Shaping a nanobody against a DUF1488 domain protein

The surface covered by this nanobody consists of an exposed beta strand, a neighboring helix and the segments around them. It belongs to the target, a DUF1488 domain-containing protein from Nitrosomonadales, and it offers backbone groups for hydrogen bonding alongside nonpolar and acidic side chains.

Target sequence: MNHHRVKRNEFRLGDGAAVSIEYWTDPKTVCVAAFGTDGHQISLAVYQASVDSADAFNPQIQEALIDSLANALEYDLINHPEIHVRKR

Starting nanobody sequence: QVQLVESGGGLVQTGGSLRLSCAASGRSISTYNMGWFRQAPGKEREFVSSIKADGIITFYANSVKGRFTISRDNAKNTVYLQMNSLKAEDTAVYYCAAQVNPGTSLLLERLADYWGQGTQVTVSS

Predicted structure:
């Protein structure tokens, strides 16, 4: 079980909800999702990128993918509220 | 005009695997955002997974992350959904969808331009 999520960004949505964008990596993937203050995932989906085996351990490529996915997720949360899983 | 035809559905036991295919015709899907949705009886259709044109950026609903893998083969004009570790909750009709103008987002249901007719997946215990 992988519990090593790394906080990348925090912001508030238009309804005041606090959001933490967090990422984690496997050898060949980068994953990004959004979480609430209670630690539950609030984005409908996990955003993922696969890397070629040659690039799997290249930190510059991983960082660029993390940035791209995190920016896309933040944009989507702000502009497409249907990807925000509402609690309860 | 694009036509999408799903295949690969069927009956499988829990823990089993299936691979769904979505064959497109009419136009190349190489620049489209492609994805899978599913609808169980009595429930609203829900997002499962989508894949950007580059084949690198993918999106997975939390309920399928780690079990399902989306991929595409633009030369065959086809999208796949590999479904592993199947559960009873995965029982549904699975639909392939295409979005012509993909933007930066996962494939949103309201923005899908083309839909297949669906393929039934039934997971029995």
């Amino acid at each position: 079980m992988n519990h090593h999520r790394v906080k990348r960004n925090e912001f508030r949505l238009g309804d005041g909800a606090a959001v933490s964008i967090e990422y984690w990596t496997d050898p060949k993937t980068v994953c990004v999702a959004a979480f609430g203050t209670d630690g539950h995932q609030i984005s409908l989906a996990v955003y993922q990128a696969s890397v070629d085996s040659a690039d799997a351990f290249n930190p510059q490529i991983q960082e660029a993918l993390i940035d791209s996915l995190a920016n896309a997720l933040e944009y989507d949360l702000i502009n497409h509220p249907e990807i925000h899983v509402r609690k309860r | 005009q694009v036509q999408l035809v799903e295949s690969g559905g069927g009956l499988v036991q829990t823990g089993g695997s299936l691979r769904l295919s979505c064959a497109a015709s009419g136009r190349s899907i190489s620049t489209y955002n492609m994805g899978w949705f599913r609808q169980a009886p009595g429930k609203e259709r829900e997002f499962v997974s989508s894949i950007k044109a580059d084949g690198i950026i993918t999106f997975y609903a939390n309920s399928v992350k780690g079990r399902f893998t989306i991929s595409r083969d633009n030369a065959k004009n086809t999208v796949y959904l590999q479904m592993n570790s199947l559960k009873a909750e995965d029982t549904a009709v699975y639909y392939c969808a295409a979005q012509v103008n993909p933007g930066t987002s996962l494939l949103l249901e309201r923005l899908a331009d083309y839909w297949g007719q669906g393929t039934q997946v039934t997971v029995s215990s």

All structures and binding outcomes here are computed estimates, and none has been measured. Residues are numbered sequentially along each chain, not by an antibody scheme.

In the starting model, binder I56 and T58 in CDR2 and Y60 in the framework form backbone hydrogen bonds with target S50, Q48 and V46, as paired strands do. Binder I57 rests on target L69, while binder F59 and L106 both meet target Y47. From CDR3, S105, L108 and R110 reach target D76, H80 and E82. Each step mutates the nanobody and compares the variant with the reference, the best design so far, which is replaced only when a variant surpasses it.

In step 1, T58H with S105K seems to hurt predicted binding badly. In the reference, binder T58 pairs with the backbone of target Q48, and binder S105 hydrogen bonds to target D76. The variant has no reliable modelled placement, so its contacts are unknown. Lysine might seem a natural partner for aspartate, but its length may be awkward where a serine already reaches. Either mutation could be responsible.

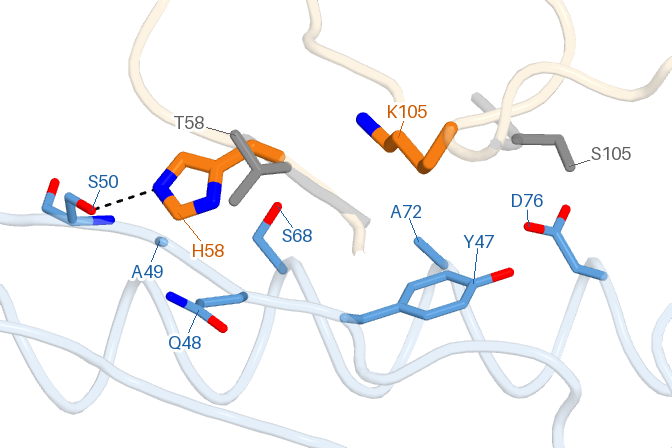
T58H and S105K near target Q48 and D76, with old side chains in gray, new ones in orange and target residues in blue. Throughout, dashed lines are the polar contacts of just the one model drawn; the text counts only contacts that most of the models share.

Step 2 combines L106I, L108E and R110L, and the predicted outcome is a large loss. Binder L106 lies against target Y47, L108 against target H80 and E82, and R110 forms a salt bridge with E82. The variant cannot be positioned with confidence. Placing a glutamate near target E82 while removing a positive charge could create repulsion, although the three mutations cannot be separated.

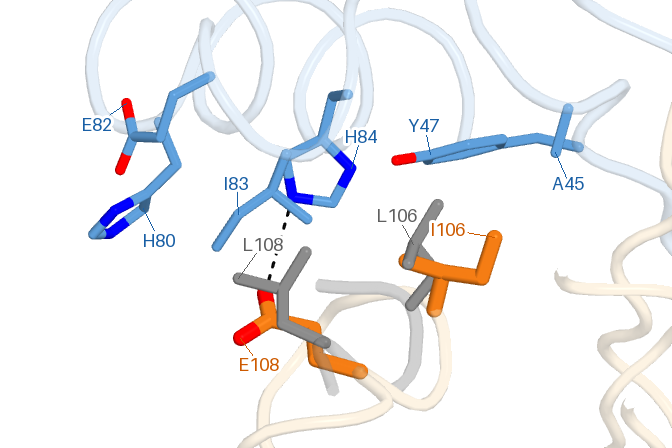
L106I and L108E with target Y47, H80 and E82.

Given T104I in step 3, the variant is expected to fall far short of the reference. Binder T104, in CDR3, only grazes target A72, Y75 and D76. Isoleucine trades its hydroxyl for more hydrocarbon, and in this sequence no dependable complex emerges. Such faint original contacts do not explain so large a loss.

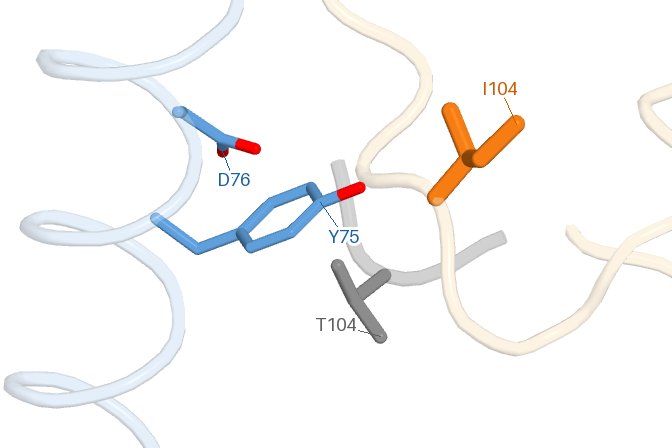
T104I beside target Y75 and D76.

Step 4 introduces I57R, F59Y and L108H, which the calculation places far below the reference. The three original side chains cover target L69, Y47 and the H80 region, respectively, and the variant's position is uncertain. Every replacement is more polar, so poorer nonpolar packing is a plausible cause.

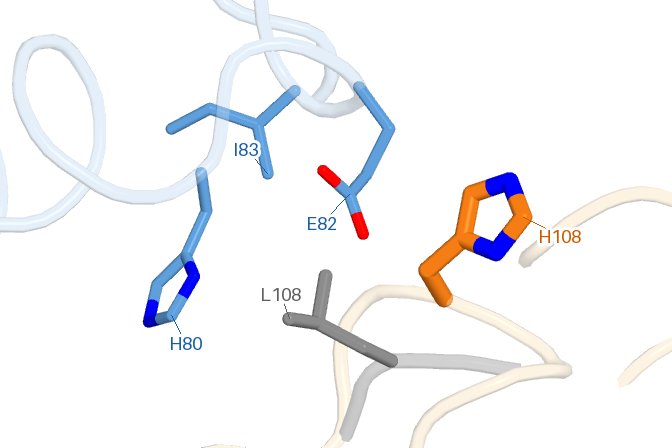
L108H near target H80, E82 and I83, with the variant laid onto the earlier design's pose.

In step 5, S105A with L106R appears to weaken predicted binding greatly. Alanine lacks the hydroxyl that binder S105 offers to target D76, and arginine brings a charge to where binder L106 meets the ring of target Y47. Either could unsettle CDR3, but the model is too uncertain to show new contacts.

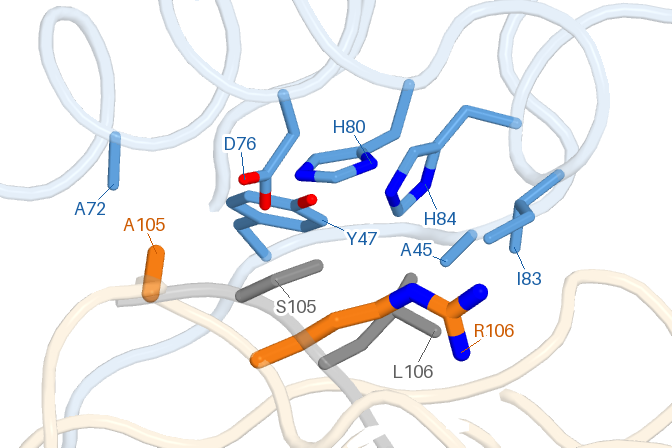
S105A and L106R with target Y47 and D76.

Step 6 tests S105R alone, and the computed result is a loss. The arginine lies against target A72 without replacing the serine's hydrogen bond to target D76, and binder L106 loses its contact with target Y47. The long side chain apparently disturbs its neighbor, which shows that opposite charges need suitable geometry to pair.

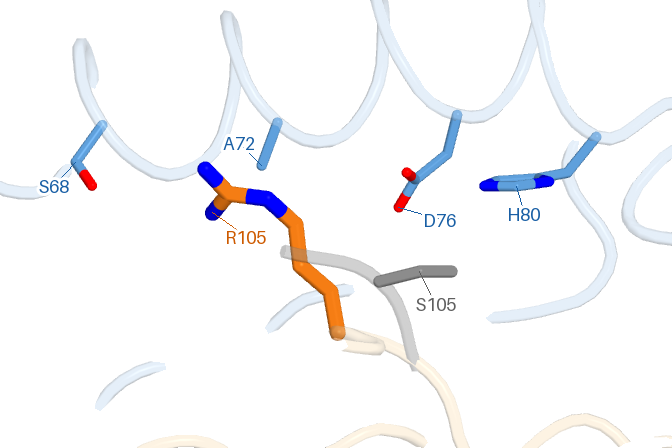
S105R among target S68, A72, D76 and H80.

With S105T and L106T in step 7, the variant is expected to bind much less well than the reference. Binder T105 keeps the bond to target D76 and adds contact with target A72. Binder T106 still meets target Y47, and binder T104 now touches target H80. These contacts do not account for the decline, and they show that preserving the D76 bond is not enough.

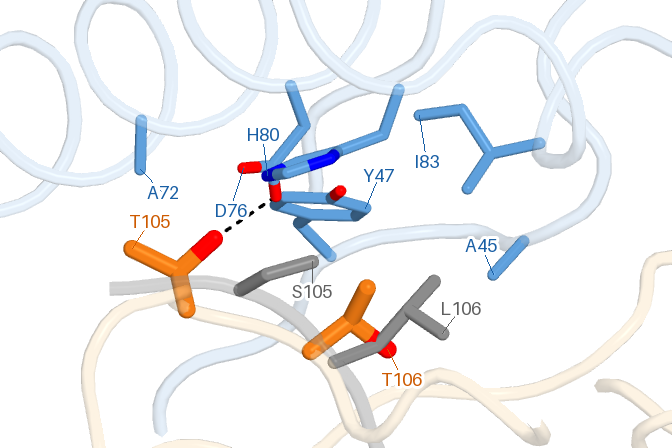
S105T and L106T with target Y47, A72 and D76.

Step 8 brings together I56H, T58Q and R110D, and the prediction ranks the variant above the reference. Both CDR2 positions keep their backbone bonds, and binder Q58 adds hydrogen bonds to target Q48 and S50. Glutamine's longer reach and amide group plausibly suit this polar strand surface. Binder S105 also gains contact with target Y47.

The gain comes even though binder D110 has no stable target contact, giving up arginine's bonds to target H80 and E82. Binder Y60 also stops packing against target Q48, and binder L108 leaves target H80. No single mutation can be credited, and all three pass into the new reference.

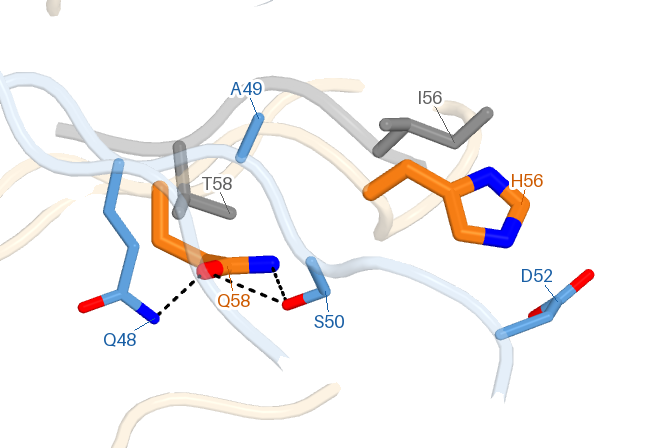
I56H and T58Q beside target Q48, S50 and D52.

In step 9, S105K on its own seems to damage predicted binding severely. Binder S105 touches target Y47 and bonds to target D76, whereas lysine does neither and rests on target A72. Binder Y60 regains its packing against target Q48, to no evident benefit. As with arginine, the side chain is probably too long to use the nearby acid.

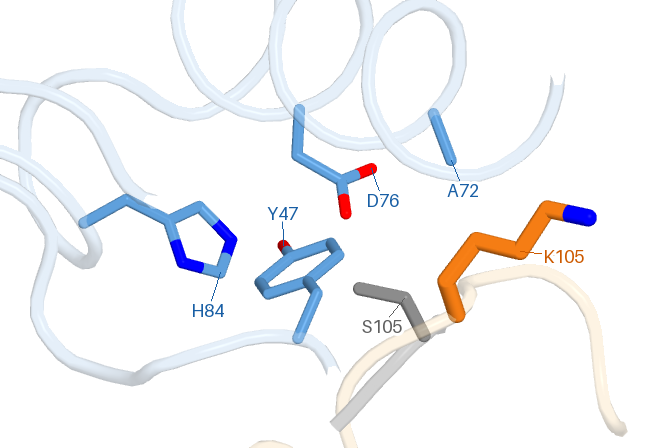
S105K near target Y47, A72 and D76.

Step 10 makes H56R, F59Y and L108V, and the modelled effect on binding is a loss. Binder R56 keeps the backbone bond to target S50 and adds a salt bridge to target D52, while binder Y59 stays on target Y47. Binder L108 packs against target I83 in this reference, but the shorter valine scarcely reaches it. Lost packing or the added tyrosine hydroxyl may outweigh an exposed salt bridge.

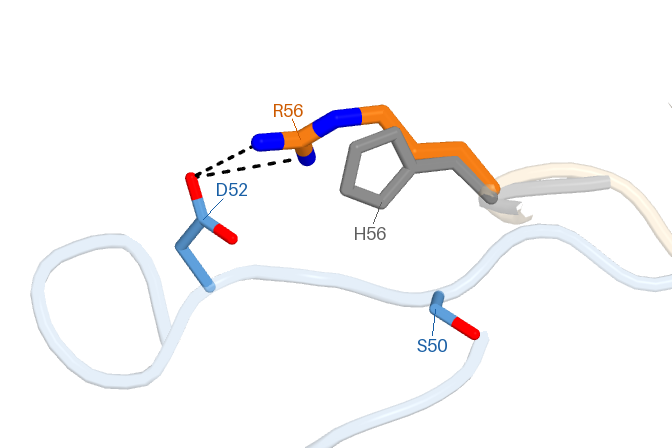
H56R with target S50 and D52.

Given F59I and S105Y in step 11, the variant is predicted to trail the reference by a wide margin. Binder I59 still touches target Y47, though without an aromatic ring. Binder Y105 exchanges serine's contacts with target Y47 and D76 for one with target A72. Elsewhere, binder L108 regains target H80 and framework F47 loses target L44. The behavior at 105 resembles that of lysine and arginine, again suggesting a size limit.

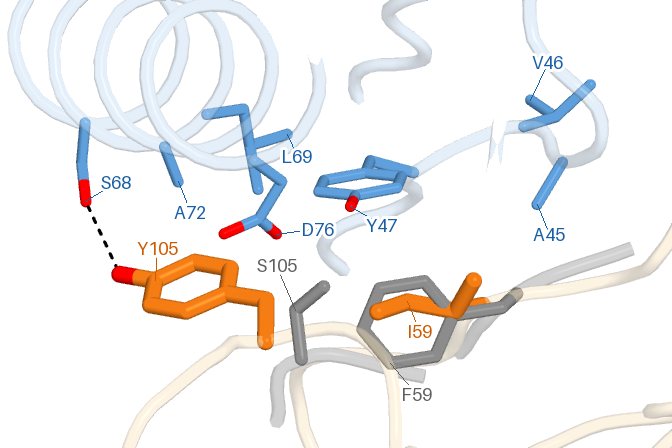
F59I and S105Y with target Y47, A72 and D76.

Step 12 pairs Q58I with S105Y, and the calculation puts the variant well below the reference. Isoleucine cannot reproduce the side-chain hydrogen bonding of binder Q58 at target Q48 and S50, and tyrosine again replaces the small partner of target D76. No trustworthy arrangement of the two proteins results, and either change may be the cause.

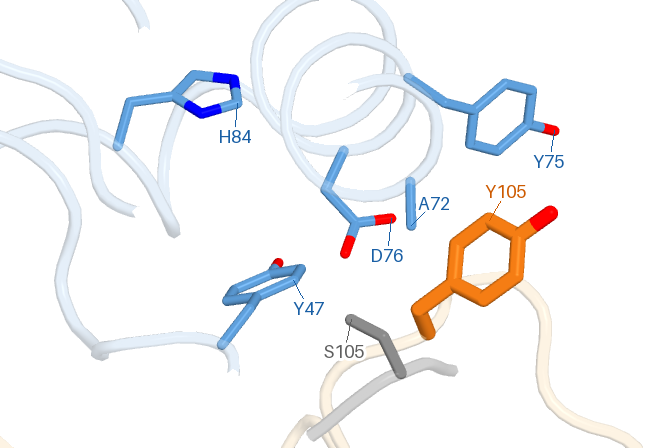
S105Y among target Y47, A72, Y75 and D76.

In step 13, L106P seems to help predicted binding. Binder L106 touches target L44 and Y47, while proline keeps only Y47, and the adjacent binder S105 loses its own contact with that tyrosine. Added contact therefore does not explain the gain. Proline restricts the backbone and may hold CDR3 in a favorable shape while still offering a nonpolar ring to the tyrosine. L106P joins the reference.

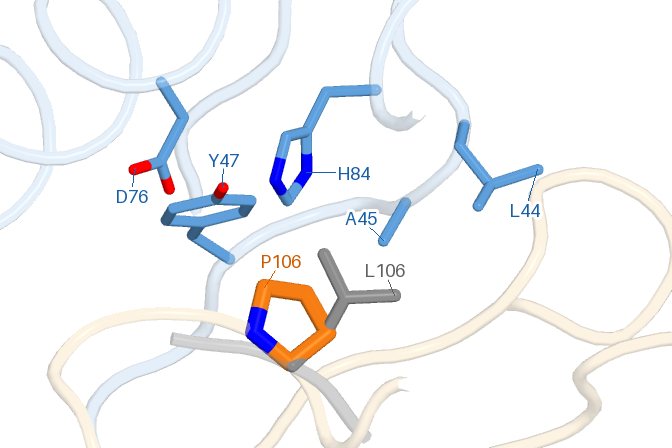
L106P beside target L44, Y47 and H84.

Step 14 makes I57T, and the predicted outcome is weaker binding. Binder I57 packs against target A49 and L69, bridging the strand and the helix. Threonine only brushes these residues and target Q48. It is branched like isoleucine but smaller and more polar, so it probably fills this nonpolar spot less well.

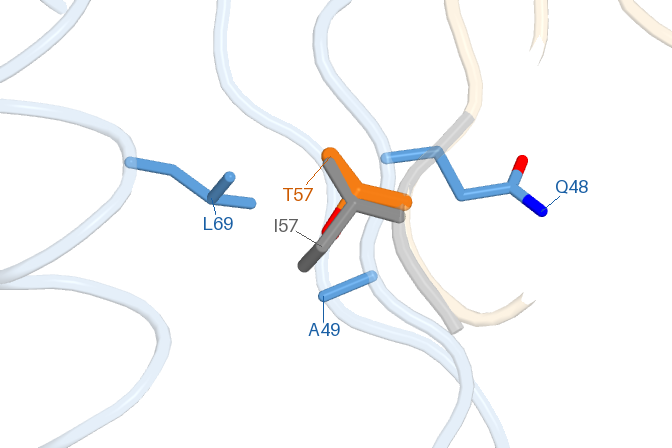
I57T with target Q48, A49 and L69.

Given F59M in step 15, the variant is expected to fall well short of the reference. Binder F59 lies against target Y47, and with methionine the complex can no longer be modelled convincingly. Since both residues are nonpolar and this is the only mutation, the result suggests that the rigid, flat ring matters beyond hydrophobicity alone.

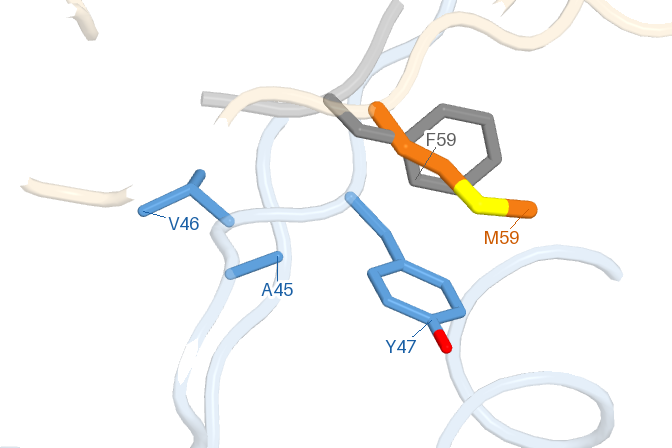
F59M next to target A45, V46 and Y47.

Step 16 combines H56D, Q58T and S105T, which rank far below the reference in predicted binding. The original residues bond to target S50, Q48 and D76, and the variant's contacts cannot be read with confidence. Aspartate at binder position 56 may repel target D52, while threonine at 58 removes the glutamine amide. Threonine at 105 also appeared in step 7, but its own effect is not isolated in either case.

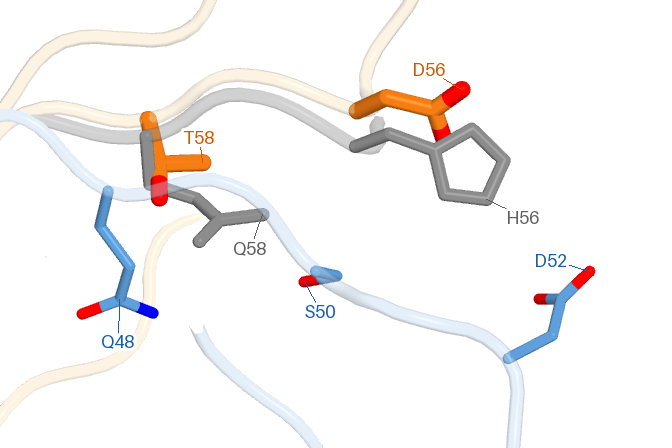
H56D and Q58T near target Q48, S50 and D52.

In step 17, H56S with Q58R appears to reduce predicted binding sharply. Both binder positions pair with the target strand, at S50 and Q48, and the variant finds no convincing placement. Arginine can donate hydrogen bonds but lacks glutamine's side-chain acceptor, and serine is much smaller than histidine. Backbone pairing may thus depend on the side chains around it.

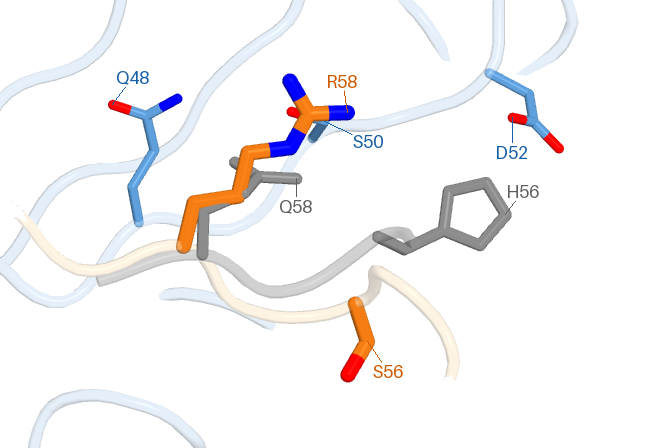
H56S and Q58R near target Q48, S50 and D52.

Step 18 makes K52N and T104I, and the computed outcome is an improvement. Binder position 52, in CDR2, has no lasting target contact as either residue. Binder T104 merely skims target A72 and D76, whereas isoleucine packs against the methyl group of A72, a suitable nonpolar partner. Binder N62 also gains a backbone hydrogen bond to target L44, and binder P106 gains contact with target H84. Both mutations enter the reference.

T104I alone was strongly unfavorable in step 3. Its effect therefore seems to depend on the surrounding sequence, whether through K52N or the mutations retained in between.

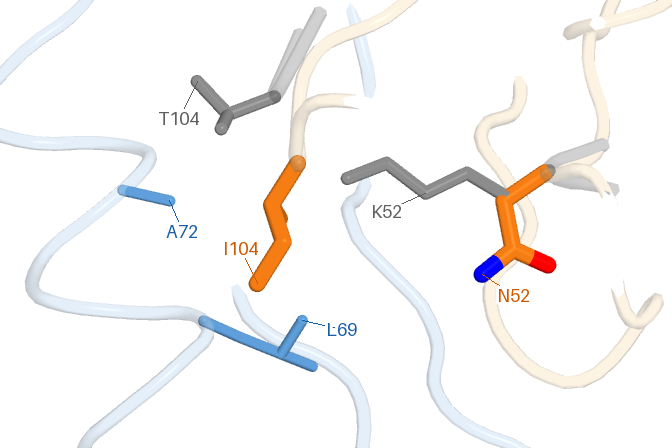
K52N and T104I, shown with target L69 and A72.

With H56Q and F59V in step 19, the variant is expected to bind far less well than the reference. Binder Q56 preserves the backbone bond to target S50, and binder V59 still touches target Y47, so the pattern of contacts does not explain the loss. Valine's small surface may be a poor substitute for the phenyl ring, consistent with step 15, though H56Q could contribute.

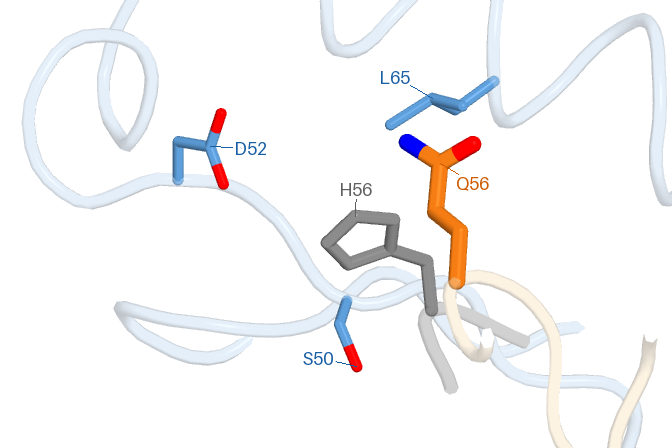
H56Q with target S50, D52 and L65.

The best design overall is the variant from step 18. It carries K52N, I56H, T58Q, T104I, L106P and R110D, has a confidently modelled interface, and is predicted to bind far better than the starting nanobody.

Final nanobody sequence: QVQLVESGGGLVQTGGSLRLSCAASGRSISTYNMGWFRQAPGKEREFVSSINADGHIQFYANSVKGRFTISRDNAKNTVYLQMNSLKAEDTAVYYCAAQVNPGISPLLEDLADYWGQGTQVTVSS

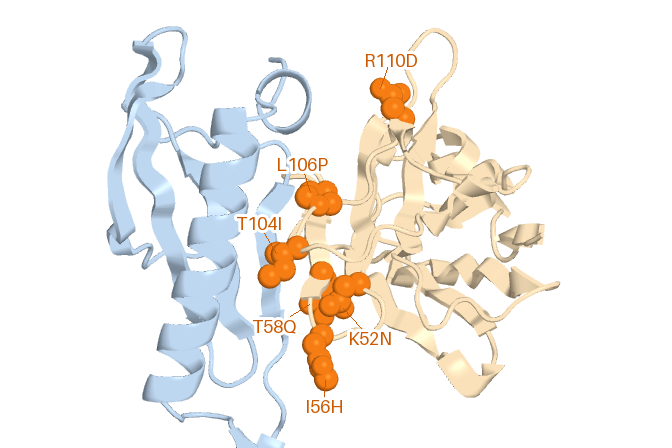
The whole final complex, with the target in pale blue, the binder in pale orange and side chains that differ from the start as orange spheres.

For this target, the predictions favor a binder that pairs with the exposed strand, using positions 56, 58, 60 and 62 to bond to the backbone of target S50, Q48, V46 and L44. Framework F47 and K65 add support at target L44, V46 and Q48. Along CDR2, the favored side chains are a sizable nonpolar residue at 57 against target L69, phenylalanine at 59 against target Y47, and a glutamine at 58 that bonds to target Q48 and S50. That glutamine and the histidine at 56 are supported only in combination.

In CDR3, the predictions favor a small serine at 105 for target D76, proline at 106 against target Y47 and H84, and leucine at 108 against target I83. Isoleucine at 104 suits target A72, but only in the right sequence context, and the salt bridge from binder position 110 appears dispensable. The models argue against long or bulky residues at 105, a smaller polar residue at 57, loss of the ring at 59, and adding a charge merely because an opposite one lies nearby.